The target is a PAS domain-containing protein from Dongia.

Target sequence: MDDLDEHTSITVPTNGNMAGLGDLSALLSMWQERCDADRLPARASFDPLDMRTFLGRIVMFDVLTDPLRFRFRLVGTDWVKQFGFDPTNTFVEDFPRVQSRSFIQKILTRSVTERVPLMVRRSVIINSEYFRYGMLLLPLASDGQKVDVILIGFDFSNS

Starting binder sequence: MEEKVELLRFRFRFMPPDASEAIKARWRRYLGPELDDLFDEANAAHERGDYAEIDRILEEMRRR

Co-folded model of the target and the binder:
């Protein structure tokens, strides 16, 4: 199933500038509160009871090494509704839409290497229809240093 | 009940199996005492990595 990348913007949101995040600013704040100096938060530091408003819009990736690979660990029900399939337990290299596969590989790699939040606004054309979404990528590290999970909140409000 | 079950499905895929007793106590308060036995079973299955058993337990909760 082919897609066409129409527009993509990538920013690094900061404590002093959360403009353009919409309700994802609350998710960014949760992540920032769990940082300690230069240590990234562990996924164990989040309680899903505090995340109920994001539940269906969350996606998590496992980060595997040697080689670097990304596997869907958790896919929210709103994501499945919007994209039309459930990729849970599959790897990004097997993602069916070519342009999105390439972009996802790139942005997840960037999350691992830069170790900062990334905010993405993206438009793709699938079967002559626009599909627009936001992604807030938040790197997590069980040891505070090595990114082993990427937590993503989606914004489908312009879809 | 559907909201509780969906949030538990999220929890067991999101969190590592070694959640603190404080976190578990918070969840017991949310779920209510009528689900204590099934929540205990689900946590034990989570520690074993038995996600098929977790799914069976969550379906049992739906029948309550």
């Amino acid at each position: 199933m082919d897609d066409l990348d129409e527009h993509t913007s990538i920013t690094v949101p900061t404590n002093g500038n959360m403009a353009g995040l919409g309700d994802l600013s609350a998710l960014l704040s949760m992540w920032q509160e769990r940082c300690d100096a230069d240590r990234l938060p562990a996924r164990a530091s989040f309680d899903p009871l505090d995340m109920r408003t994001f539940l269906g819009r969350i996606v998590m990736f496992d980060v595997l090494t040697d080689p670097l690979r990304f596997r869907f660990r958790l896919v929210g029900t709103d994501w499945v509704k919007q994209f039309g399939f459930d990729p849970t337990n599959t790897f990004v290299e097997d993602f069916p839409r070519v342009q999105s596969r390439s972009f996802i590989q790139k942005i997840l790699t960037r999350s691992v290497t830069e170790r900062v939040p990334l905010m993405v606004r993206r438009s793709v054309i699938i079967n002559s229809e626009y599909f627009r979404y936001g992604m807030l990528l938040l790197p997590l590290a069980s040891d505070g240093q090595k990114v082993d999970v990427i937590l993503i909140g989606f914004d489908f409000s312009n879809s | 009940m559907e909201e509780k079950v969906e949030l538990l499905r999220f929890r067991f895929r999101f969190m590592p199996p070694d959640a603190s007793e404080a976190i578990k106590a918070r969840w017991r308060r949310y779920l209510g005492p009528e689900l204590d036995d099934l929540f205990d079973e689900a946590n034990a299955a989570h520690e074993r990595g038995d996600y098929a058993e977790i799914d069976r337990i969550l379906e049992e909760m739906r029948r309550r």

Every structure and outcome here is predicted, and none comes from measurement.

## Candidate 1: L7M and F14Y

The starting binder is the first working design. In its first helix, Leu7 touches target Pro48, Leu49, Arg52 and Leu55, while Phe14 sits among target Arg43, Phe46, Pro48, Met51 and Met60. Do L7M and F14Y together help or hurt predicted binding?

Result: They hurt, and both are dropped. Met7 loses target Pro48, while Tyr14 gains hydrogen bonds to the target backbone at Arg43 and Phe46 but loses Met51. A hydroxyl may be costly in this greasy pocket, though either mutation could be responsible.

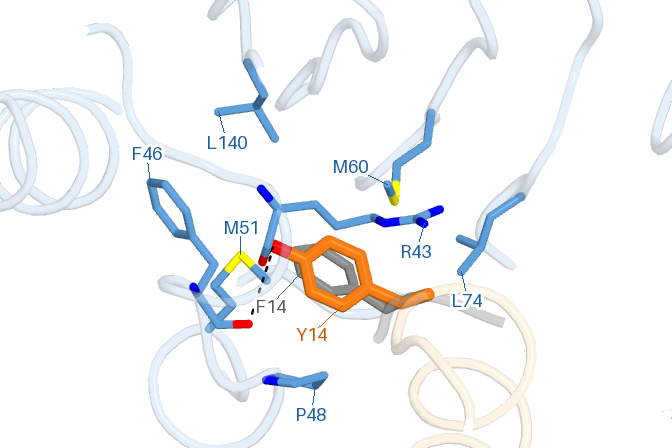
F14Y near target Arg43, Phe46, Met51 and Met60, with the old side chain gray, the new one orange and target residues blue. The close-ups each come from a single predicted structure, whose polar contacts are dashed; the discussion ignores those that don't recur across predictions.

## Candidate 2: R26K

Arg26, in the binder's second helix, forms salt bridges with target Asp47 and Asp50 and rests against Leu49. Is R26K a help, a hindrance or neither?

Result: A predicted hindrance, so Arg26 stays. Lysine keeps the same partners, leaving no obvious explanation. Arginine's broad guanidinium group may span the aspartates better.

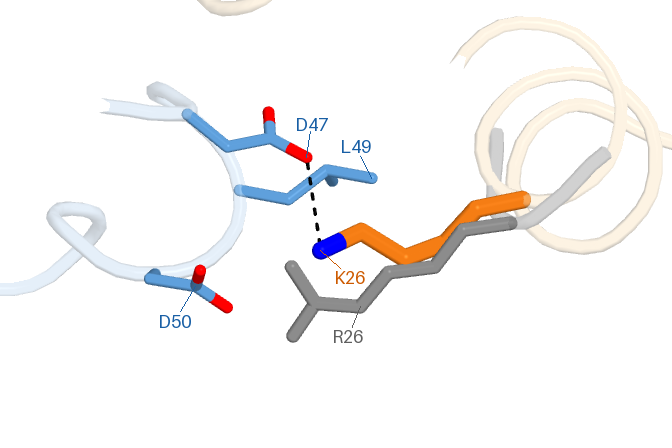
R26K beside target Asp47, Leu49 and Asp50.

## Candidate 3: Y30E

Tyr30, in the binder's second helix, leans on target Leu49. Is the Y30E variant expected to bind more tightly than the working design?

Result: Yes, tighter binding is predicted, and Y30E joins the working design. Glu30 still touches target Leu49 and adds a salt bridge to Arg52, a plausible source of the gain. Binder Arg9 and Met15 also gain hydrogen bonds to target Val75 and Arg43, respectively.

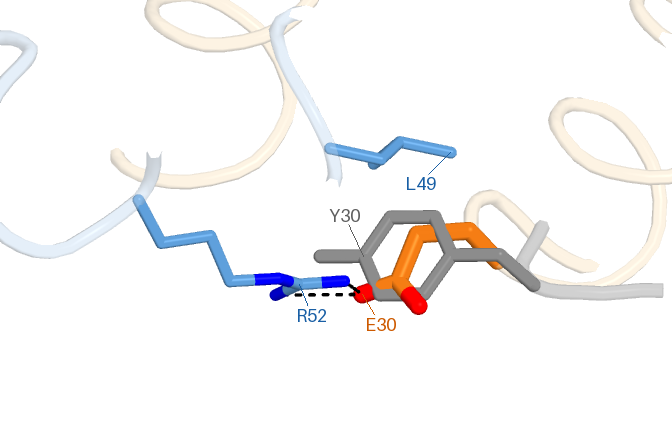
Y30E beside target Leu49 and Arg52.

## Candidate 4: W27V

Trp27, in the binder's second helix, hydrogen-bonds to target Asp47 and covers Pro48 and Leu49. What happens to binding with W27V?

Result: It is predicted to fall sharply, so Trp27 stays. Valine only grazes target Pro48 and Leu49, and the hydrogen bond disappears. The site probably needs the indole's reach and its NH donor.

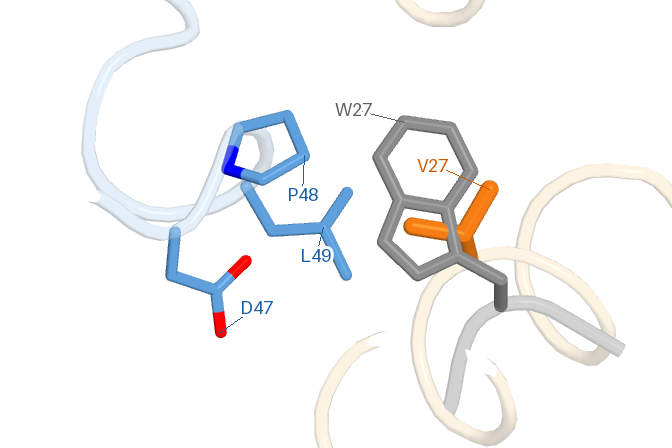
W27V beside target Asp47, Pro48 and Leu49.

## Candidate 5: M15F

Met15, in the loop after the binder's first helix, touches target Pro48 and uses its backbone to hydrogen-bond to target Arg43. Does M15F help or hurt?

Result: It hurts predicted binding and is dropped. Phe15 contacts target Asp47 and Pro48 but loses the hydrogen bond, and binder Pro16 loses target Ala44. The rigid ring may unseat the loop.

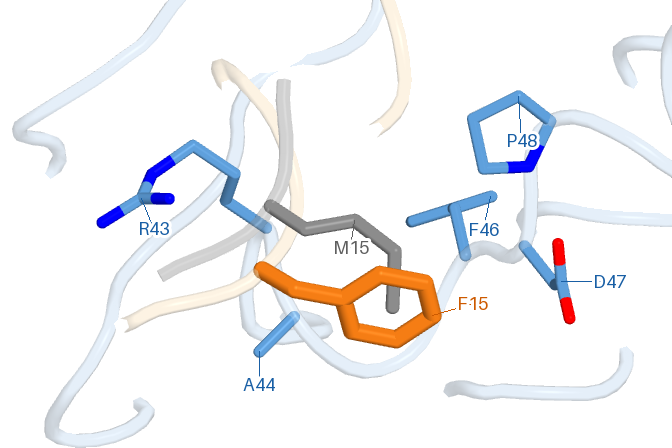
M15F near target Arg43, Ala44, Asp47 and Pro48.

## Candidate 6: E6Y

Glu6, in the binder's first helix, just brushes target Thr77. What is your verdict on E6Y: help, hindrance or neither?

Result: Neither, by prediction, and Glu6 stays. Tyr6 lies against target Thr77 and hydrogen-bonds to it and to the Gly56 backbone. Contacts lost by binder Leu7, Arg9 and Met15 may cancel these gains.

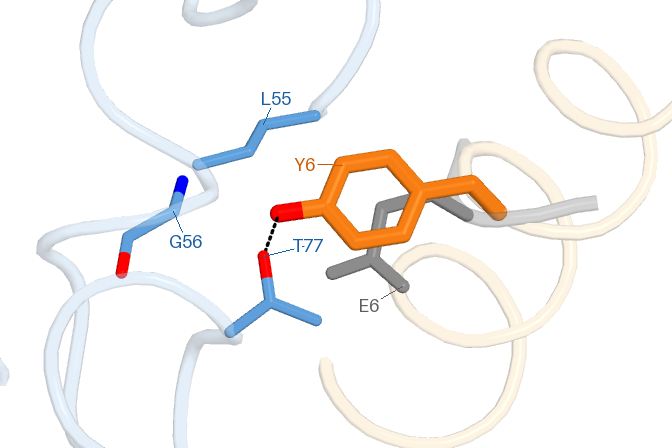
E6Y near target Leu55, Gly56 and Thr77.

## Candidate 7: F10W

Phe10, in the binder's first helix, nestles among target Pro48, Leu55, Ile58, Leu74 and Gly76. Should the F10W variant bind more tightly than the working design?

Result: No, predicted binding is weaker, and Phe10 stays. Tryptophan reaches the same residues, but binder Leu7 loses target Leu55, and binder Arg9 and Met15 lose their hydrogen bonds. The larger ring may fit only at its neighbors' expense.

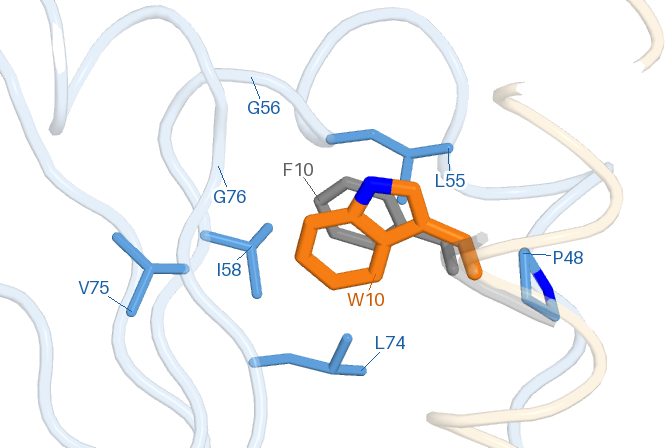
F10W among target Pro48, Leu55, Ile58, Leu74 and Gly76.

## Candidate 8: R9S

Arg9, in the binder's first helix, hydrogen-bonds to the backbone of target Val75. What does R9S do to binding?

Result: Predicted binding goes down, so Arg9 stays. Ser9 makes no lasting target contact, probably because it is too short. Binder Phe10 also loses target Gly76, and binder Met15 loses its bond to target Arg43.

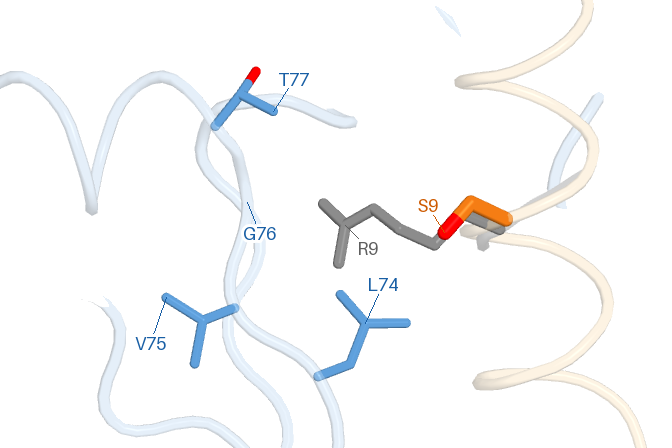
R9S near target Leu74, Val75, Gly76 and Thr77.

## Candidate 9: E30D

Binder Glu30 touches target Leu49 and pairs with Arg52. Does E30D help or hurt?

Result: It hurts modelled binding, and Glu30 stays. Aspartate keeps both interactions, although binder Met15 loses its bond to target Arg43. The local contacts do not explain the decline, but a shorter side chain might shift the binder to maintain the salt bridge.

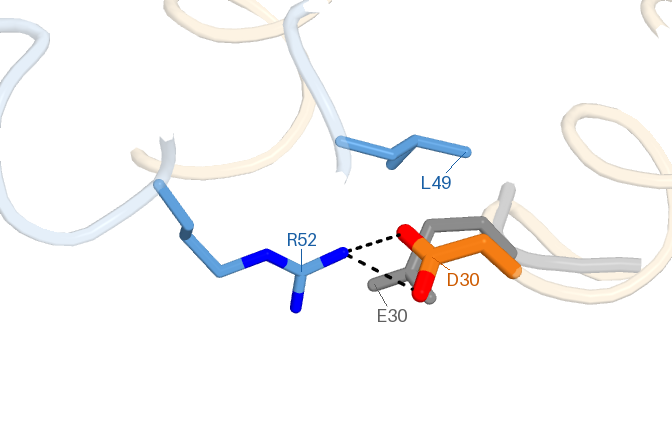
E30D beside target Leu49 and Arg52.

## Candidate 10: E6T and R13D

Binder Glu6 skims target Thr77. Along the same helix, Arg13 touches target Leu74 and hydrogen-bonds to Asn89 and, through its own backbone, to Arg73. Is E6T with R13D a help, a hindrance or neither?

Result: A large predicted hindrance, and neither is kept. Thr6 has no stable contact, Asp13 loses target Asn89, and binder Leu7 and Arg9 lose contacts too. Replacing a long cation with a short anion may be the main cost, but its effect is not isolated.

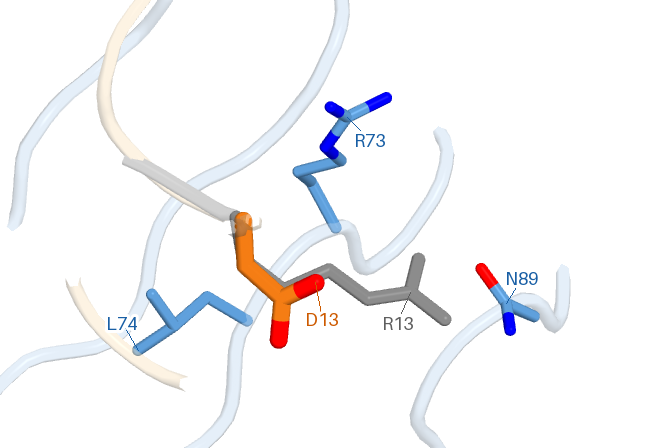
R13D near target Arg73, Leu74 and Asn89.

## Candidate 11: R11H

Arg11, in the binder's first helix, makes glancing contact with target Pro48. Is R11H expected to tighten binding relative to the working design?

Result: No, predicted binding is far weaker, and R11H is dropped. His11 settles against target Pro48 and other contacts appear, but binder Arg9, Phe10 and Phe14 lose contacts along target Leu74 to Gly76. The helix may shift away from that stretch, though the contacts hardly explain so large a drop.

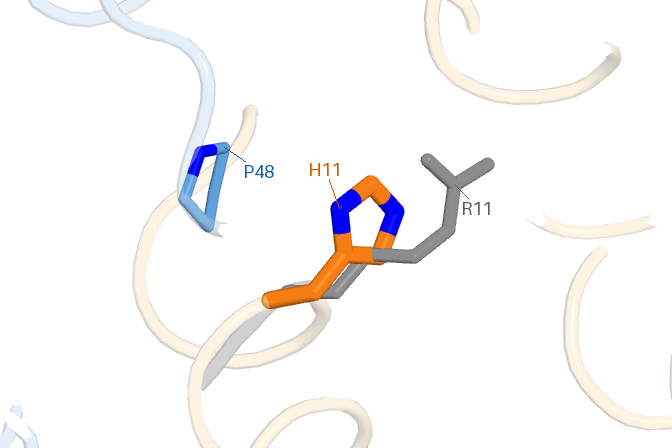
R11H beside target Pro48.

## Candidate 12: E6K and F14K

Binder Glu6 lightly touches target Thr77, while binder Phe14 fills the target pocket that includes Phe46, Pro48, Met51, Met60, Leu74 and Leu151. What happens to binding with E6K and F14K?

Result: It is predicted to drop steeply, and both are discarded. The binder adopts a different pose, in which neither lysine holds a contact. The cost of burying a charge in the pocket is the likeliest cause, though E6K may contribute.

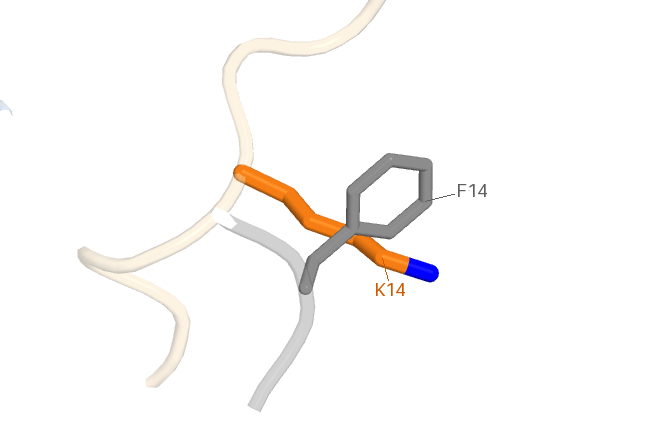
F14K, with the old binder laid onto the new pose and no target residue close enough to draw.

## Candidate 13: R9Y and R13G

Binder Arg9 bonds to the target's Val75 backbone, and binder Arg13 engages target Arg73, Leu74 and Asn89. Do R9Y and R13G help or hurt?

Result: They hurt predicted binding greatly, and both arginines stay. The variant cannot be placed reliably on the target, so its contacts are unknown. Losing the arginines' hydrogen bonds could matter, as could glycine's tendency to destabilize helices.

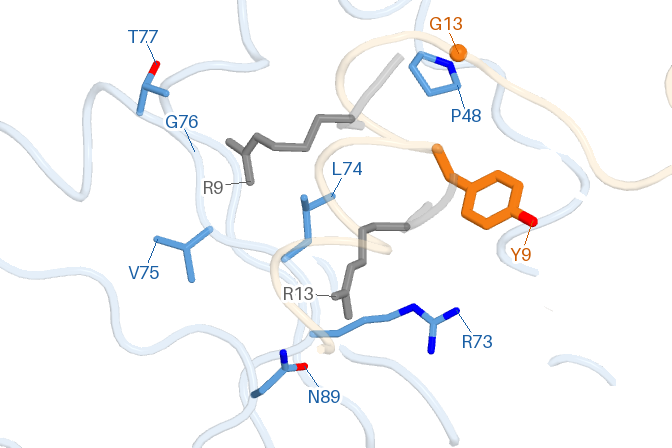
R13G and R9Y, with the variant laid onto the earlier design's pose near target Arg73, Leu74, Val75 and Asn89.

## Candidate 14: F14L and I23R

Binder Phe14 occupies the hydrophobic pocket, and Ile23, in the binder's second helix, scarcely reaches target Asp47. What is your verdict on F14L with I23R: help, hindrance or neither?

Result: A predicted help, and both enter the working design. Leu14 touches less of the pocket but retains target Phe46, Pro48 and Met60, along with its backbone hydrogen bond to target Arg43. Arg23 bonds to the target's Ala44 backbone. Leucine seems to preserve the nonpolar fit while arginine adds a polar anchor, but neither can be credited alone.

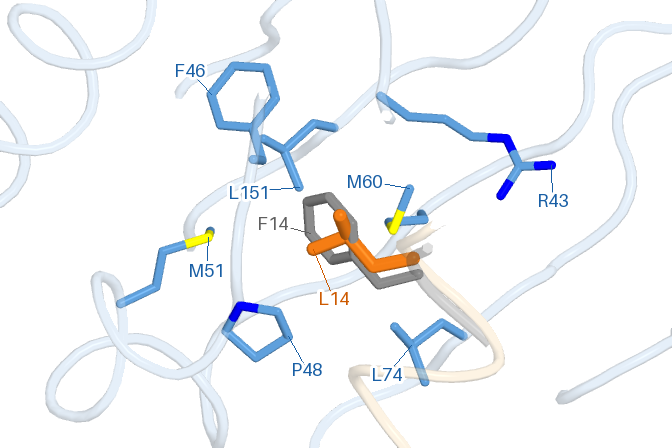
F14L among target Arg43, Phe46, Pro48, Met51 and Met60.

## Candidate 15: R26Y

Binder Arg26 bridges target Asp47 and Asp50 and touches Leu49. Should the R26Y variant bind more tightly than the working design?

Result: No, computed binding is much weaker, and Arg26 stays. Tyrosine keeps target Leu49 and hydrogen-bonds to Arg52, but the salt bridges vanish. Binder Arg23 and Trp27 lose their hydrogen bonds as well, suggesting that Arg26 helps seat the second helix.

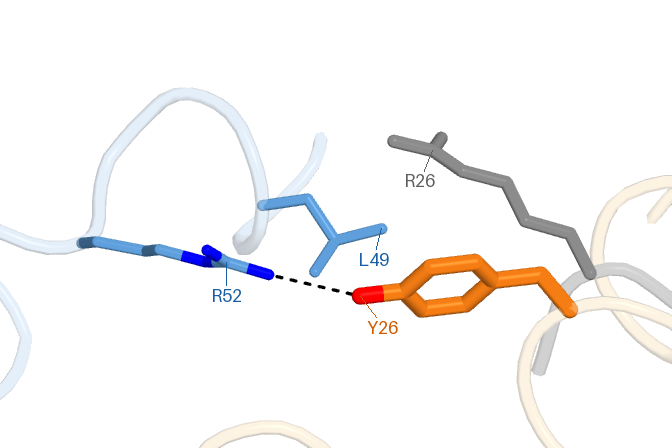
R26Y near target Leu49 and Arg52, with the old binder laid onto the new pose.

## Candidate 16: P16Q and E30D

Pro16, in the binder's loop, rests on target Arg43 and Ala44, while binder Glu30 engages target Leu49 and Arg52. What becomes of binding with P16Q and E30D?

Result: It is predicted to fall a long way, and neither is kept. Asp30 retains its partners, but Gln16 only grazes target Arg43, and binder Arg23 loses its bond to target Ala44. E30D was unfavorable alone in an earlier design, and losing proline's rigidity may add to that cost.

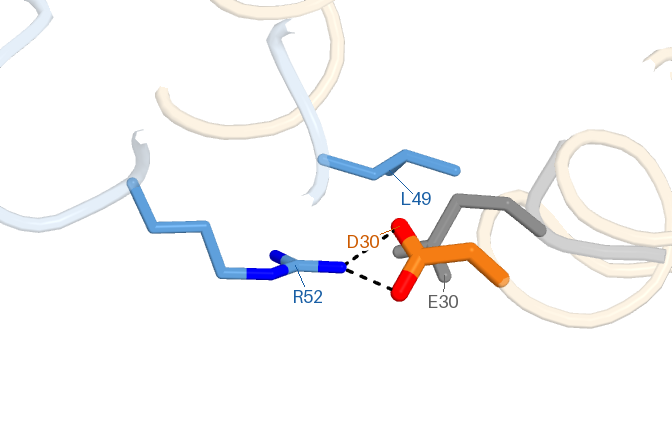
E30D near target Leu49 and Arg52.

## Candidate 17: R11Y and E30Y

Binder Arg11 brushes target Pro48, and binder Glu30 touches target Leu49 and forms a salt bridge with Arg52. Do R11Y and E30Y help or hurt?

Result: They help predicted binding, and both are carried forward. Tyr11 lies against target Pro48, and Tyr30 against target Leu49 and Arg52, without the salt bridge. Binder Glu6 gains hydrogen bonds to target Gly56 and Thr77.

Since glutamate earlier outperformed tyrosine at position 30, Tyr11 may drive the gain, but it is not tested alone and the surrounding design has changed. Merely reaching target Pro48 cannot be the explanation, because histidine does that too.

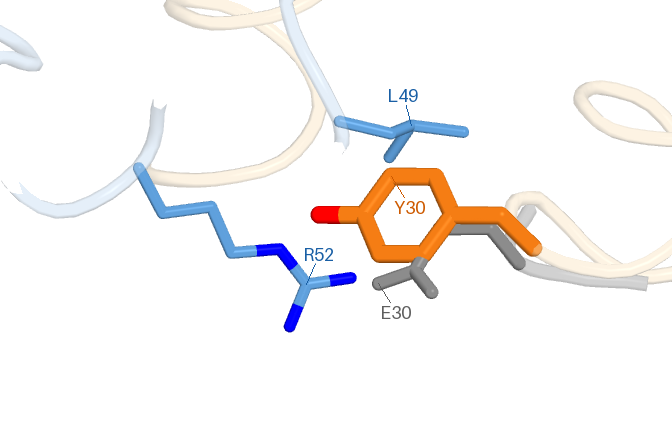
E30Y beside target Leu49 and Arg52.

## The final design

Candidate 17 is the best overall and is predicted to bind far better than the starting binder. It carries R11Y, F14L and I23R, with position 30 back at its original tyrosine.

Final binder sequence: MEEKVELLRFYFRLMPPDASEARKARWRRYLGPELDDLFDEANAAHERGDYAEIDRILEEMRRR

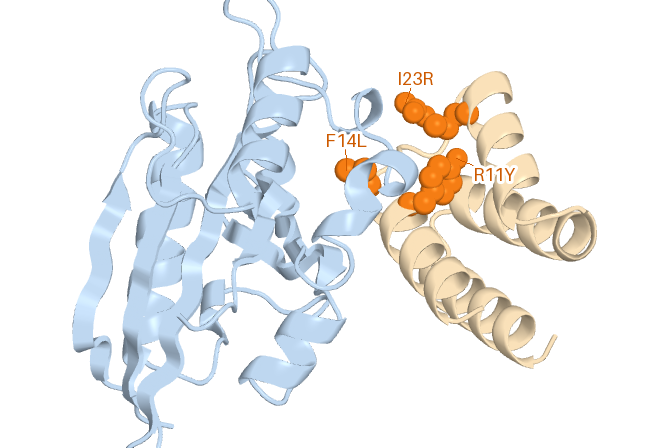
The final complex, with the target pale blue, the binder pale orange and side chains that differ from the start as orange spheres.

## What this target wants from a binder

The predictions favor a nonpolar core, with binder Leu7, Phe10 and Leu14 covering the target surface around Phe46, Pro48, Leu55, Ile58 and Met60. Position 10 prefers phenylalanine to tryptophan. Position 14 accepts leucine or phenylalanine, whereas tyrosine and lysine there fare worse, each in a paired mutation.

Around that core, they favor long hydrogen-bond donors. Binder Arg23, Arg26 and Trp27 converge on target Asp47, with Arg26 also reaching Asp50, and even lysine is a poorer choice at position 26. Binder Arg9 and Arg13 hold the target strand around Leu74, and the binder's loop does best with Met15 and Pro16.

At the edge, binder position 30 can meet target Leu49 and Arg52 with glutamate, or with tyrosine when accompanied by Tyr11, and position 6 tolerates tyrosine without benefit. The predictions argue against aspartate at 30, histidine at 11, and short replacements for Arg9, Arg13 or Trp27.